# Nanobody variants against mitochondrial iron sulfur cluster assembly protein 2

Target sequence: MNANDQDVGTGIVGAPACGDALKFQIRVDDKTGVIKEVKFRAFGCPAAVASSSLATTMIEGKTLEEALKIKNTEIANELNLPPVKLHCSMLAQEAIHAAVDSYLKKHNKAVEDLKK

Starting nanobody, numbered sequentially along the chain: QVKLEESGGGLVQAGGSLRLSCAASGSVSSIRDIGWFRQAPGKEREFVADILVFNDEAYYADSVKGRFTIYRDNYKNTVYLQMNSLKPEDTAVYYCNAAILFELKSYWGQGTQVTVSS

Here is the predicted structure of the unmutated complex.
Amino acid sequence: MNANDQDVGTGIVGAPACGDALKFQIRVDDKTGVIKEVKFRAFGCPAAVASSSLATTMIEGKTLEEALKIKNTEIANELNLPPVKLHCSMLAQEAIHAAVDSYLKKHNKAVEDLKK
Amino acid sequence: QVKLEESGGGLVQAGGSLRLSCAASGSVSSIRDIGWFRQAPGKEREFVADILVFNDEAYYADSVKGRFTIYRDNYKNTVYLQMNSLKPEDTAVYYCNAAILFELKSYWGQGTQVTVSS
């Protein structure tokens, strides 16, 4: 996806100390606020890849508001992540938030405008 | 807590240039991205540009693309907005905004006025 497209949100997050990094891209239907397409790139351990892959399936077809409600615990529980790998699900959650925020900014909103 | 301080605003003739600065202090390691919004009198706040701390990837509103460039200082927590080919419709208060890692929260600067005369 082209990160400069008006209907695309891009989130890039990482934990430099761990070497993990995630890139999420969402394409949103501007009329409905529904996420039509999700792509990701993950750099790091297999748990980071699995968390990212699951996160994409959880948010595709959801509204932006529904996507912001996805929690790392949902991802970790579905994948039965051991405690030492929980940070992978946290990065996936943050990548979702960053991608949604990126889209909202292009539409003259900030992340706090949605959180109440 | 993150504190943002804008500077560099002023009066400039159409076709001119200005560079805005946003200096971040406090919990700067928690910053995910820093960007700019603007608000003209009687109008809603408008996105201008954003830069990701992780890899310096930049994004622009269509109205400023090709004229404005956002970038960071390699050694500081300072983000710059180079504004070229300024138009009267660019007149606004420009606000810096920093989004925070792992929180649905951002911080705003006080704003700096940019006025473009015809």

All structures and effects on binding described here are computed, and none is measured.

## CDR3 and the target helices

Checked in silico, L104F+S106L looks like an upgrade on the starting binder. Binder L104 lies against target H97, V111 and K115, whereas F104 settles on Q93, E94 and H97, a helical surface that may suit a flat ring. L106 trades the serine's hydrogen bond to target E112 for packing against V111 and E112. Either swap could supply the gain, and both enter the parent sequence, the best design so far.

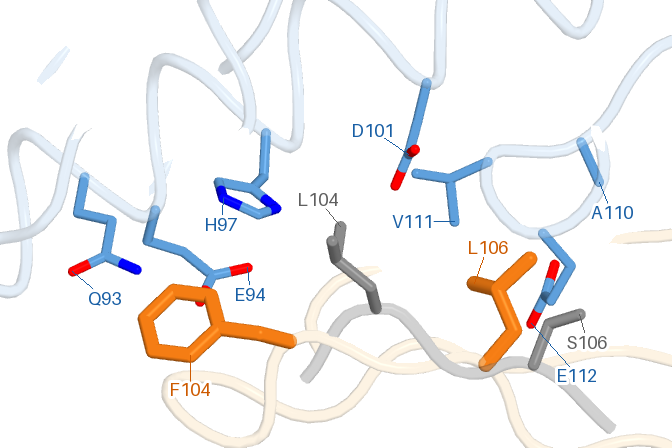
L104F+S106L near target Q93, E94, H97, V111 and E112, with old side chains in gray, new ones in orange and target residues in blue. Here and below, any dashes link polar atoms that lie close in one sampled model; the text counts only contacts that most of the models share.

## The CDR1 and CDR2 loops

In silico, the R32W variant's affinity falls far below that of the parent sequence. Binder R32, in CDR1, forms salt bridges with target E94 and D101 and rests against V13 and A98, although it also lies near the like-charged K105. Tryptophan offers bulk without charge, which probably suits this acidic site poorly, and the variant has no reliable docking position.

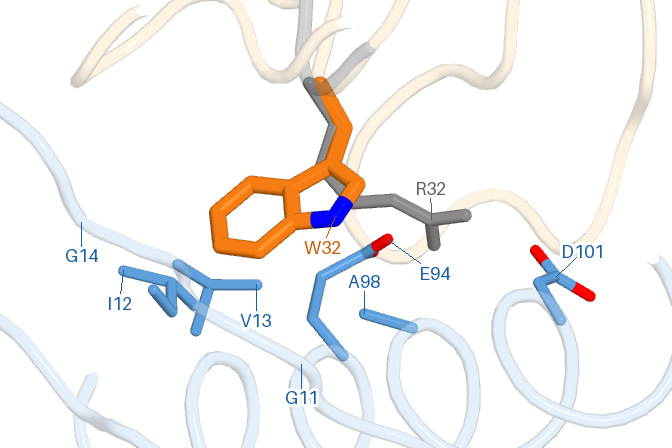
R32W overlaid on the parent pose, with target V13, E94, A98 and D101.

Carrying V53S, the binder is predicted to attach more firmly. Neither valine nor serine at this CDR2 position keeps a steady contact with the target, so the contacts do not explain the gain. S53 joins the parent sequence.

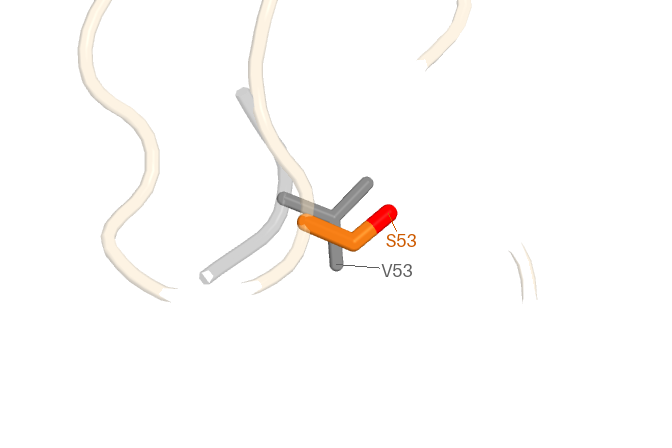
V53S, with no target residue close enough to draw.

Following A58T, the complex shows essentially unchanged predicted binding. This CDR2 residue has no lasting contact with the target before or after the swap, which may be why a slightly larger, polar side chain is tolerated. The parent sequence keeps A58.

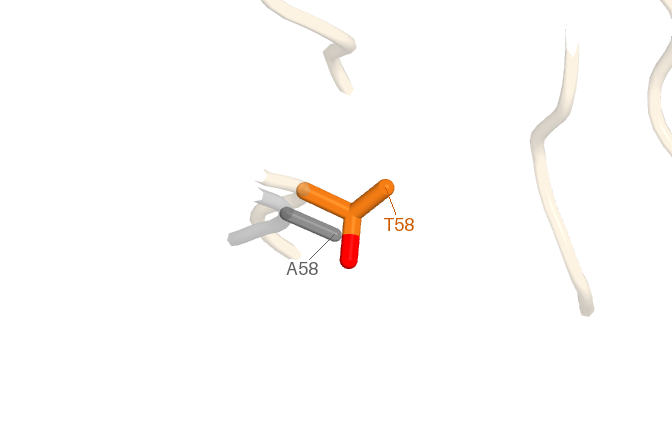
A58T, with no target residue within drawing range.

The modeled complex suggests that R32Q greatly loosens binding. Glutamine can donate hydrogen bonds, but it is shorter than arginine and neutral, so it cannot reproduce the salt bridges to target E94 and D101. No dependable pose emerges, and R32 stays.

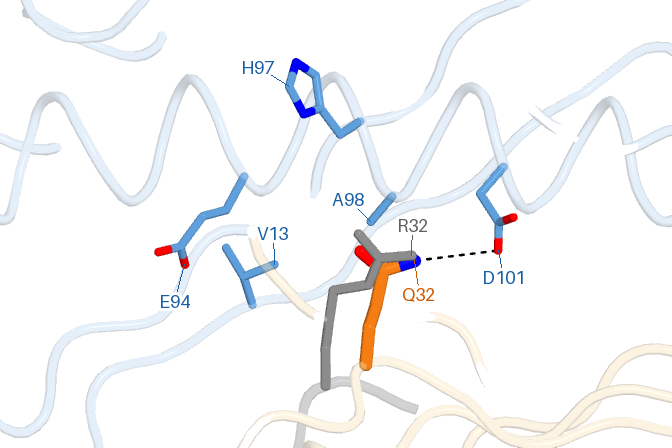
R32Q among target V13, E94, H97, A98 and D101.

Checked in silico, R32S+D33T looks like a major downgrade. In the parent sequence these neighbors complement the charges along a target helix, with binder R32 facing E94 and D101 and binder D33 pairing with K105. Serine and threonine are short and uncharged, and the binder can no longer be placed with confidence. Since other swaps at position 32 are damaging alone, the share of D33T is unknown.

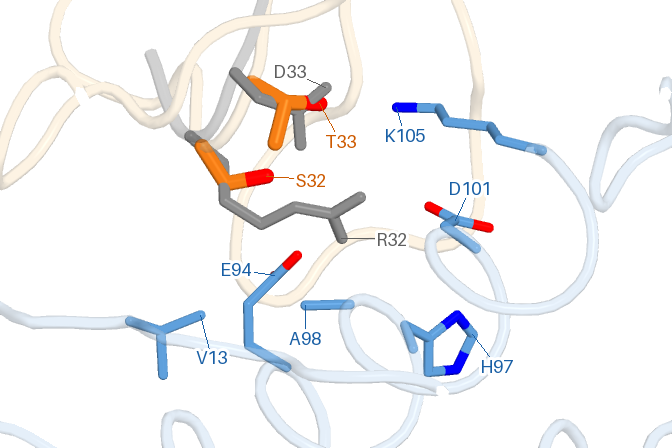
R32S+D33T overlaid on the parent pose, with target E94, D101 and K105.

## The charged helix face and its neighbors

In silico, the D33S+F104H variant's affinity declines sharply. Binder S33 only grazes target D101 and K105, and the salt bridge to K105 is gone. H104 still rests on target H97 and makes a backbone hydrogen bond to K115, but it leaves Q93 and E94. Binder R32 and L106 also slip off target V13 and V111, respectively. The lost charge pair and the smaller, more polar ring are both plausible causes, and neither swap is kept.

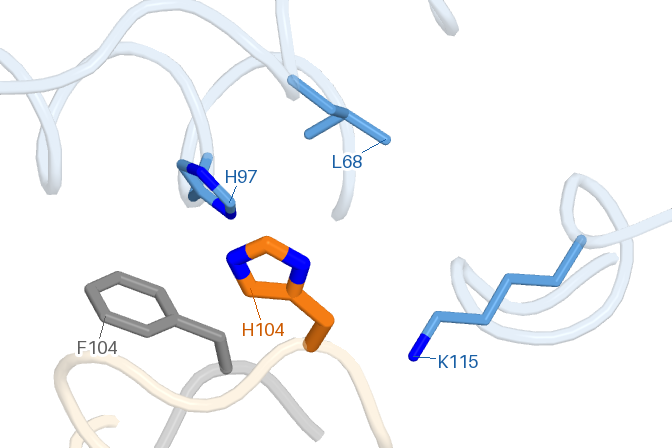
F104H with target L68, H97 and K115, the parent binder overlaid on the variant's pose.

Carrying R32K+F104R, the binder is expected to attach far less firmly. Its pose is too uncertain to assign new contacts. Lysine keeps the charge at position 32 but lacks the broad guanidinium group that may let arginine span target E94 and D101. R104 puts a flexible, charged chain where a phenyl ring covered target Q93, E94 and H97. The pair is set aside without showing whether lysine alone would serve.

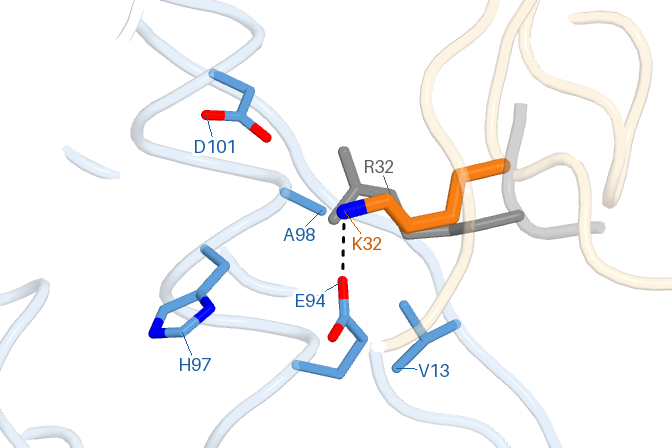
R32K beside target V13, E94, A98 and D101.

Following R32Y+F54Y, the complex shows severely impaired predicted binding. No trustworthy pose is found. Y32 removes the positive charge facing target E94 and D101, while Y54 adds a hydroxyl to a CDR2 ring that lies on the nonpolar strand residues I12, G14 and A21 of the target. The arginine's loss could account for the whole result, so little can be concluded about Y54. The parent sequence is unchanged.

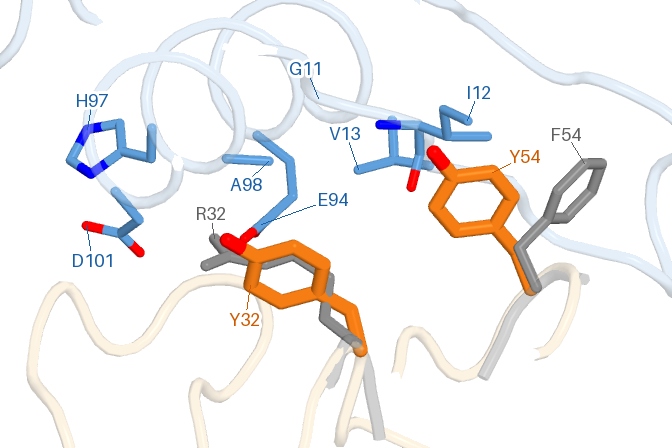
R32Y+F54Y overlaid on the parent pose, with target I12, V13, E94 and D101.

## Position 34 and the CDR3 contact surface

The modeled complex suggests that I34M tightens binding. This CDR1 residue makes no steady target contact as either isoleucine or methionine. Elsewhere, binder framework F37 comes to rest on target N108, and binder R32 is no longer close to the like-charged target K105. An indirect adjustment of the fit is possible, although the contacts do not establish it. M34 is carried forward.

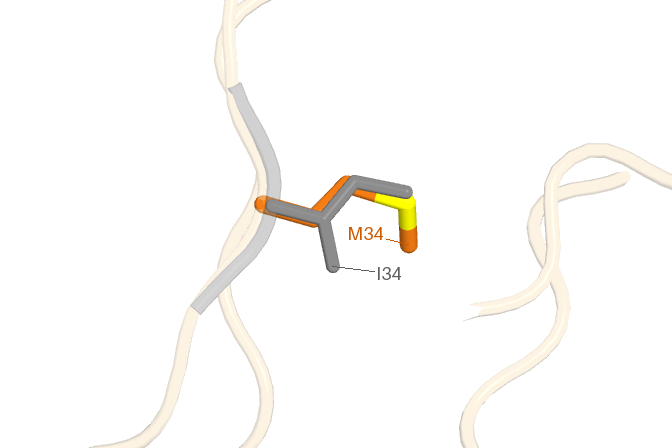
I34M, with no target residue near enough to show.

Checked in silico, F104I looks like a steep downgrade. Isoleucine leaves the helical patch of target Q93, E94 and H97 and lies against V111 and K115 instead. Binder F102 loses target L91, binder W108 loses A110, and binder D33 approaches the like-charged D101. Because this swap is made alone, it suggests that hydrophobicity at position 104 is not enough and that the phenyl ring helps seat the surrounding residues.

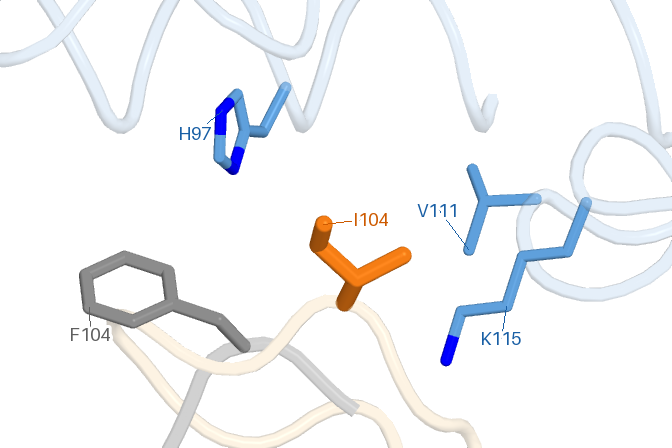
F104I with target H97, V111 and K115, the parent binder overlaid on the variant's pose.

In silico, the F104V variant's affinity is also far below the parent's. The smaller valine reaches only target V111, and binder F102 and W108 again lose L91 and A110. Binder L106 gains packing on target A110 and a backbone hydrogen bond to E112, apparently too little to replace the ring's coverage of the helix. F104 stays.

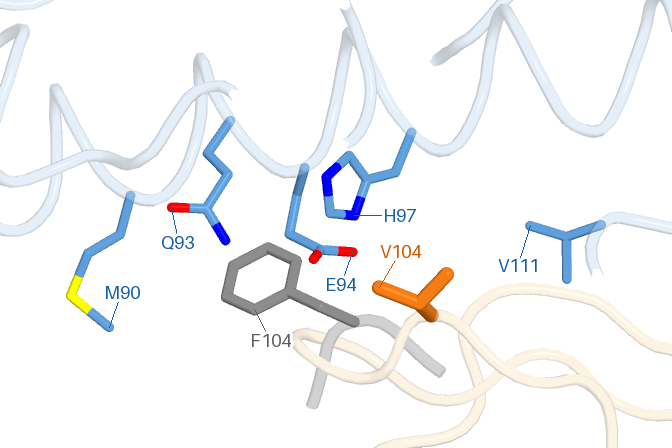
F104V near target Q93, E94, H97 and V111.

## Around target K105

Carrying D33Y+D50G, the binder is predicted to hold the target much less firmly. D33 in CDR1 and D50 in CDR2 each form a salt bridge with target K105, and D50 also lies against its side chain. Tyrosine and glycine leave the lysine without these acidic partners, and no convincing pose remains. This suggests that the charge pairing matters, without separating the aspartates' roles. Both are retained.

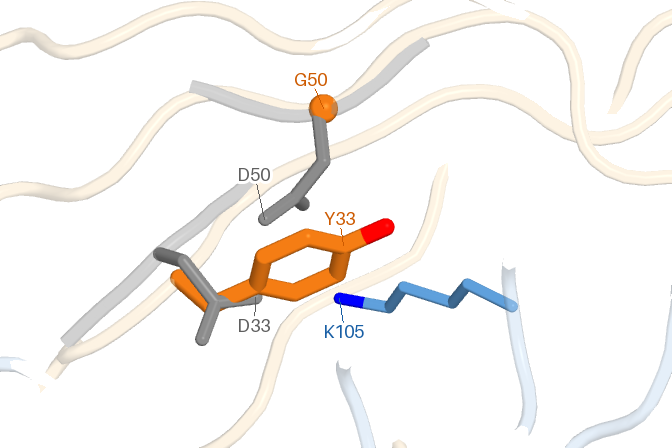
D33Y+D50G overlaid on the parent pose, with target K105.

## CDR3 and the edges of the interface

Following M34I+F104I, predicted binding is greatly weakened. The restored I34 has no steady target contact, and I104 touches only target V111, leaving Q93, E94 and H97. Binder R32, F102 and W108 lose target V13, L91 and A110, respectively. F104I is highly damaging by itself, so it probably explains much of the loss. Neither swap is adopted.

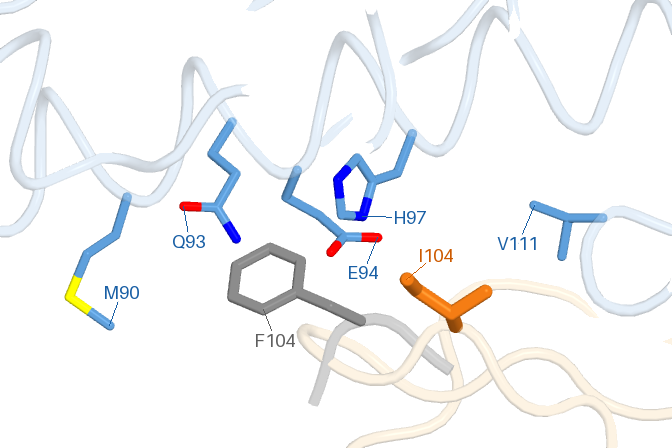
F104I near target M90, Q93, E94, H97 and V111.

The modeled complex suggests that Y59N+E103H strengthens binding. Position 59 in CDR2 has no stable target contact with either side chain, and position 103 in CDR3 only brushes target E94 before and after. Removing a negative charge near that glutamate could ease repulsion, but no new contact explains the gain, and binder L52 actually loses target I12. Both swaps enter the parent sequence, with their separate effects unresolved.

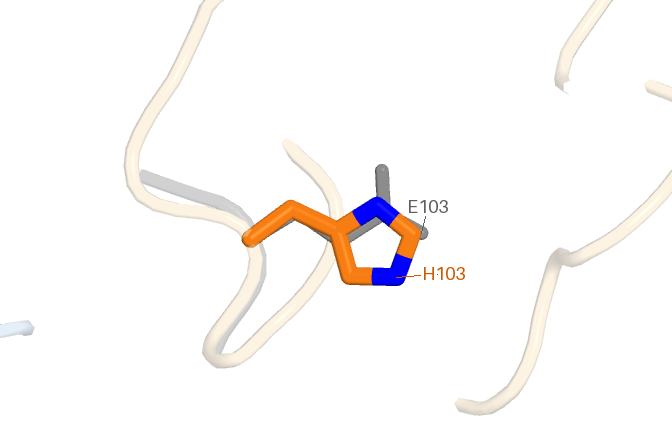
E103H, with no target residue close enough to draw.

Checked in silico, L52W looks like a wash. Binder L52, in CDR2, now has no steady contact, whereas the larger tryptophan reaches target A98. The ring seems to fit, but the added contact brings no clear predicted benefit, and L52 stays.

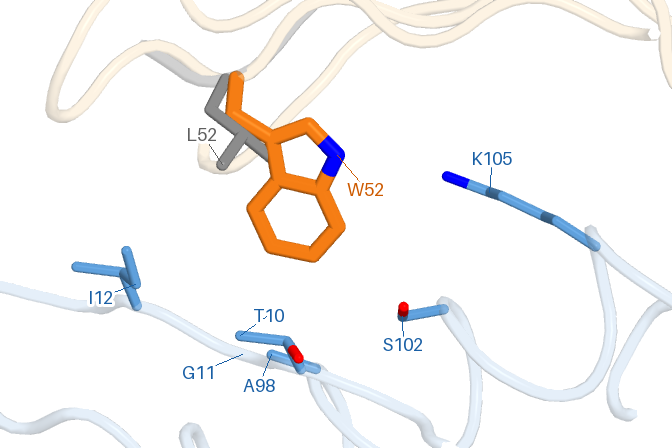
L52W near target I12, A98, S102 and K105.

In silico, the S53V+F104L variant's affinity drops far below that of the parent sequence. Both swaps restore starting residues. V53 remains without steady contact, while L104 lies on target L68 and H97 and gives up Q93 and E94. Binder R32, F102 and L106 lose target V13, L91 and V111, respectively. The shift resembles those of the other aliphatic swaps at position 104, although undoing the favorable V53S may also contribute. Neither reversion is kept.

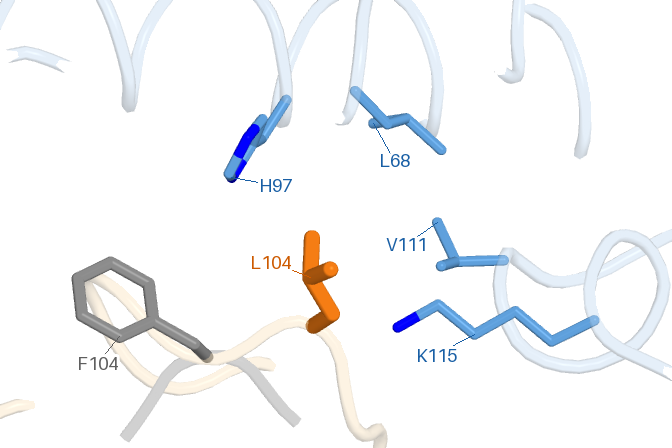
F104L with target L68, H97, V111 and K115, the parent binder overlaid on the variant's pose.

## The resulting design and the target's preferences

The best design overall carries I34M+V53S+Y59N+E103H+L104F+S106L. It is predicted to bind far better than the starting nanobody, and its interface is modeled with confidence.

Final sequence: QVKLEESGGGLVQAGGSLRLSCAASGSVSSIRDMGWFRQAPGKEREFVADILSFNDEANYADSVKGRFTIYRDNYKNTVYLQMNSLKPEDTAVYYCNAAILFHFKLYWGQGTQVTVSS

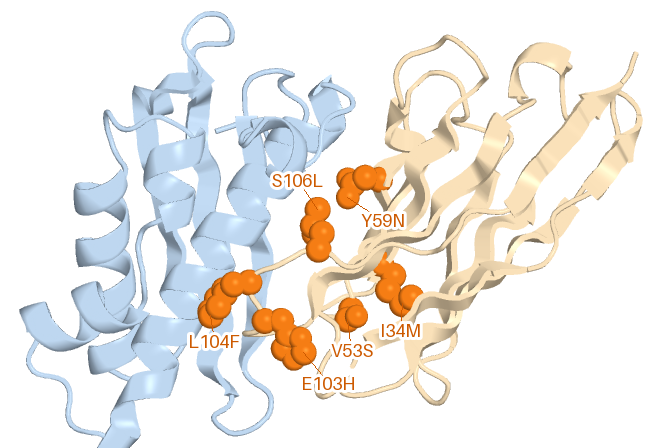
The final complex, with the target in pale blue, the binder in pale orange and side chains that differ from the start as orange spheres.

The predictions favor a binder that matches the charges along the target's central contact helix. That means arginine at binder position 32 for target E94 and D101, and aspartates at 33 and 50 for target K105, although the aspartates are only varied in combination with other swaps. In CDR3 they favor phenylalanine at 104, lying across target Q93, E94 and H97, together with leucine at 106 against V111 and E112.

Several other contacts support the modeled interface without being tested individually. Binder L101 and F102 cover target E94, with F102 extending to M90 and L91, and binder F54 covers the nonpolar strand patch. In the framework, binder F37, E46 and F47 meet the target's K105 to K109 stretch, W108 hydrogen bonds to target E112, and R45 pairs with target D113. Away from close contact, the predictions favor binder M34, S53 and the N59 and H103 pair, for reasons the contacts leave open.

The swaps to avoid, by these predictions, are those that neutralize position 32, strip the acidic partners from target K105, or put an aliphatic side chain in place of the ring at 104. Histidine and arginine at 104 also fare poorly, though only paired swaps test them.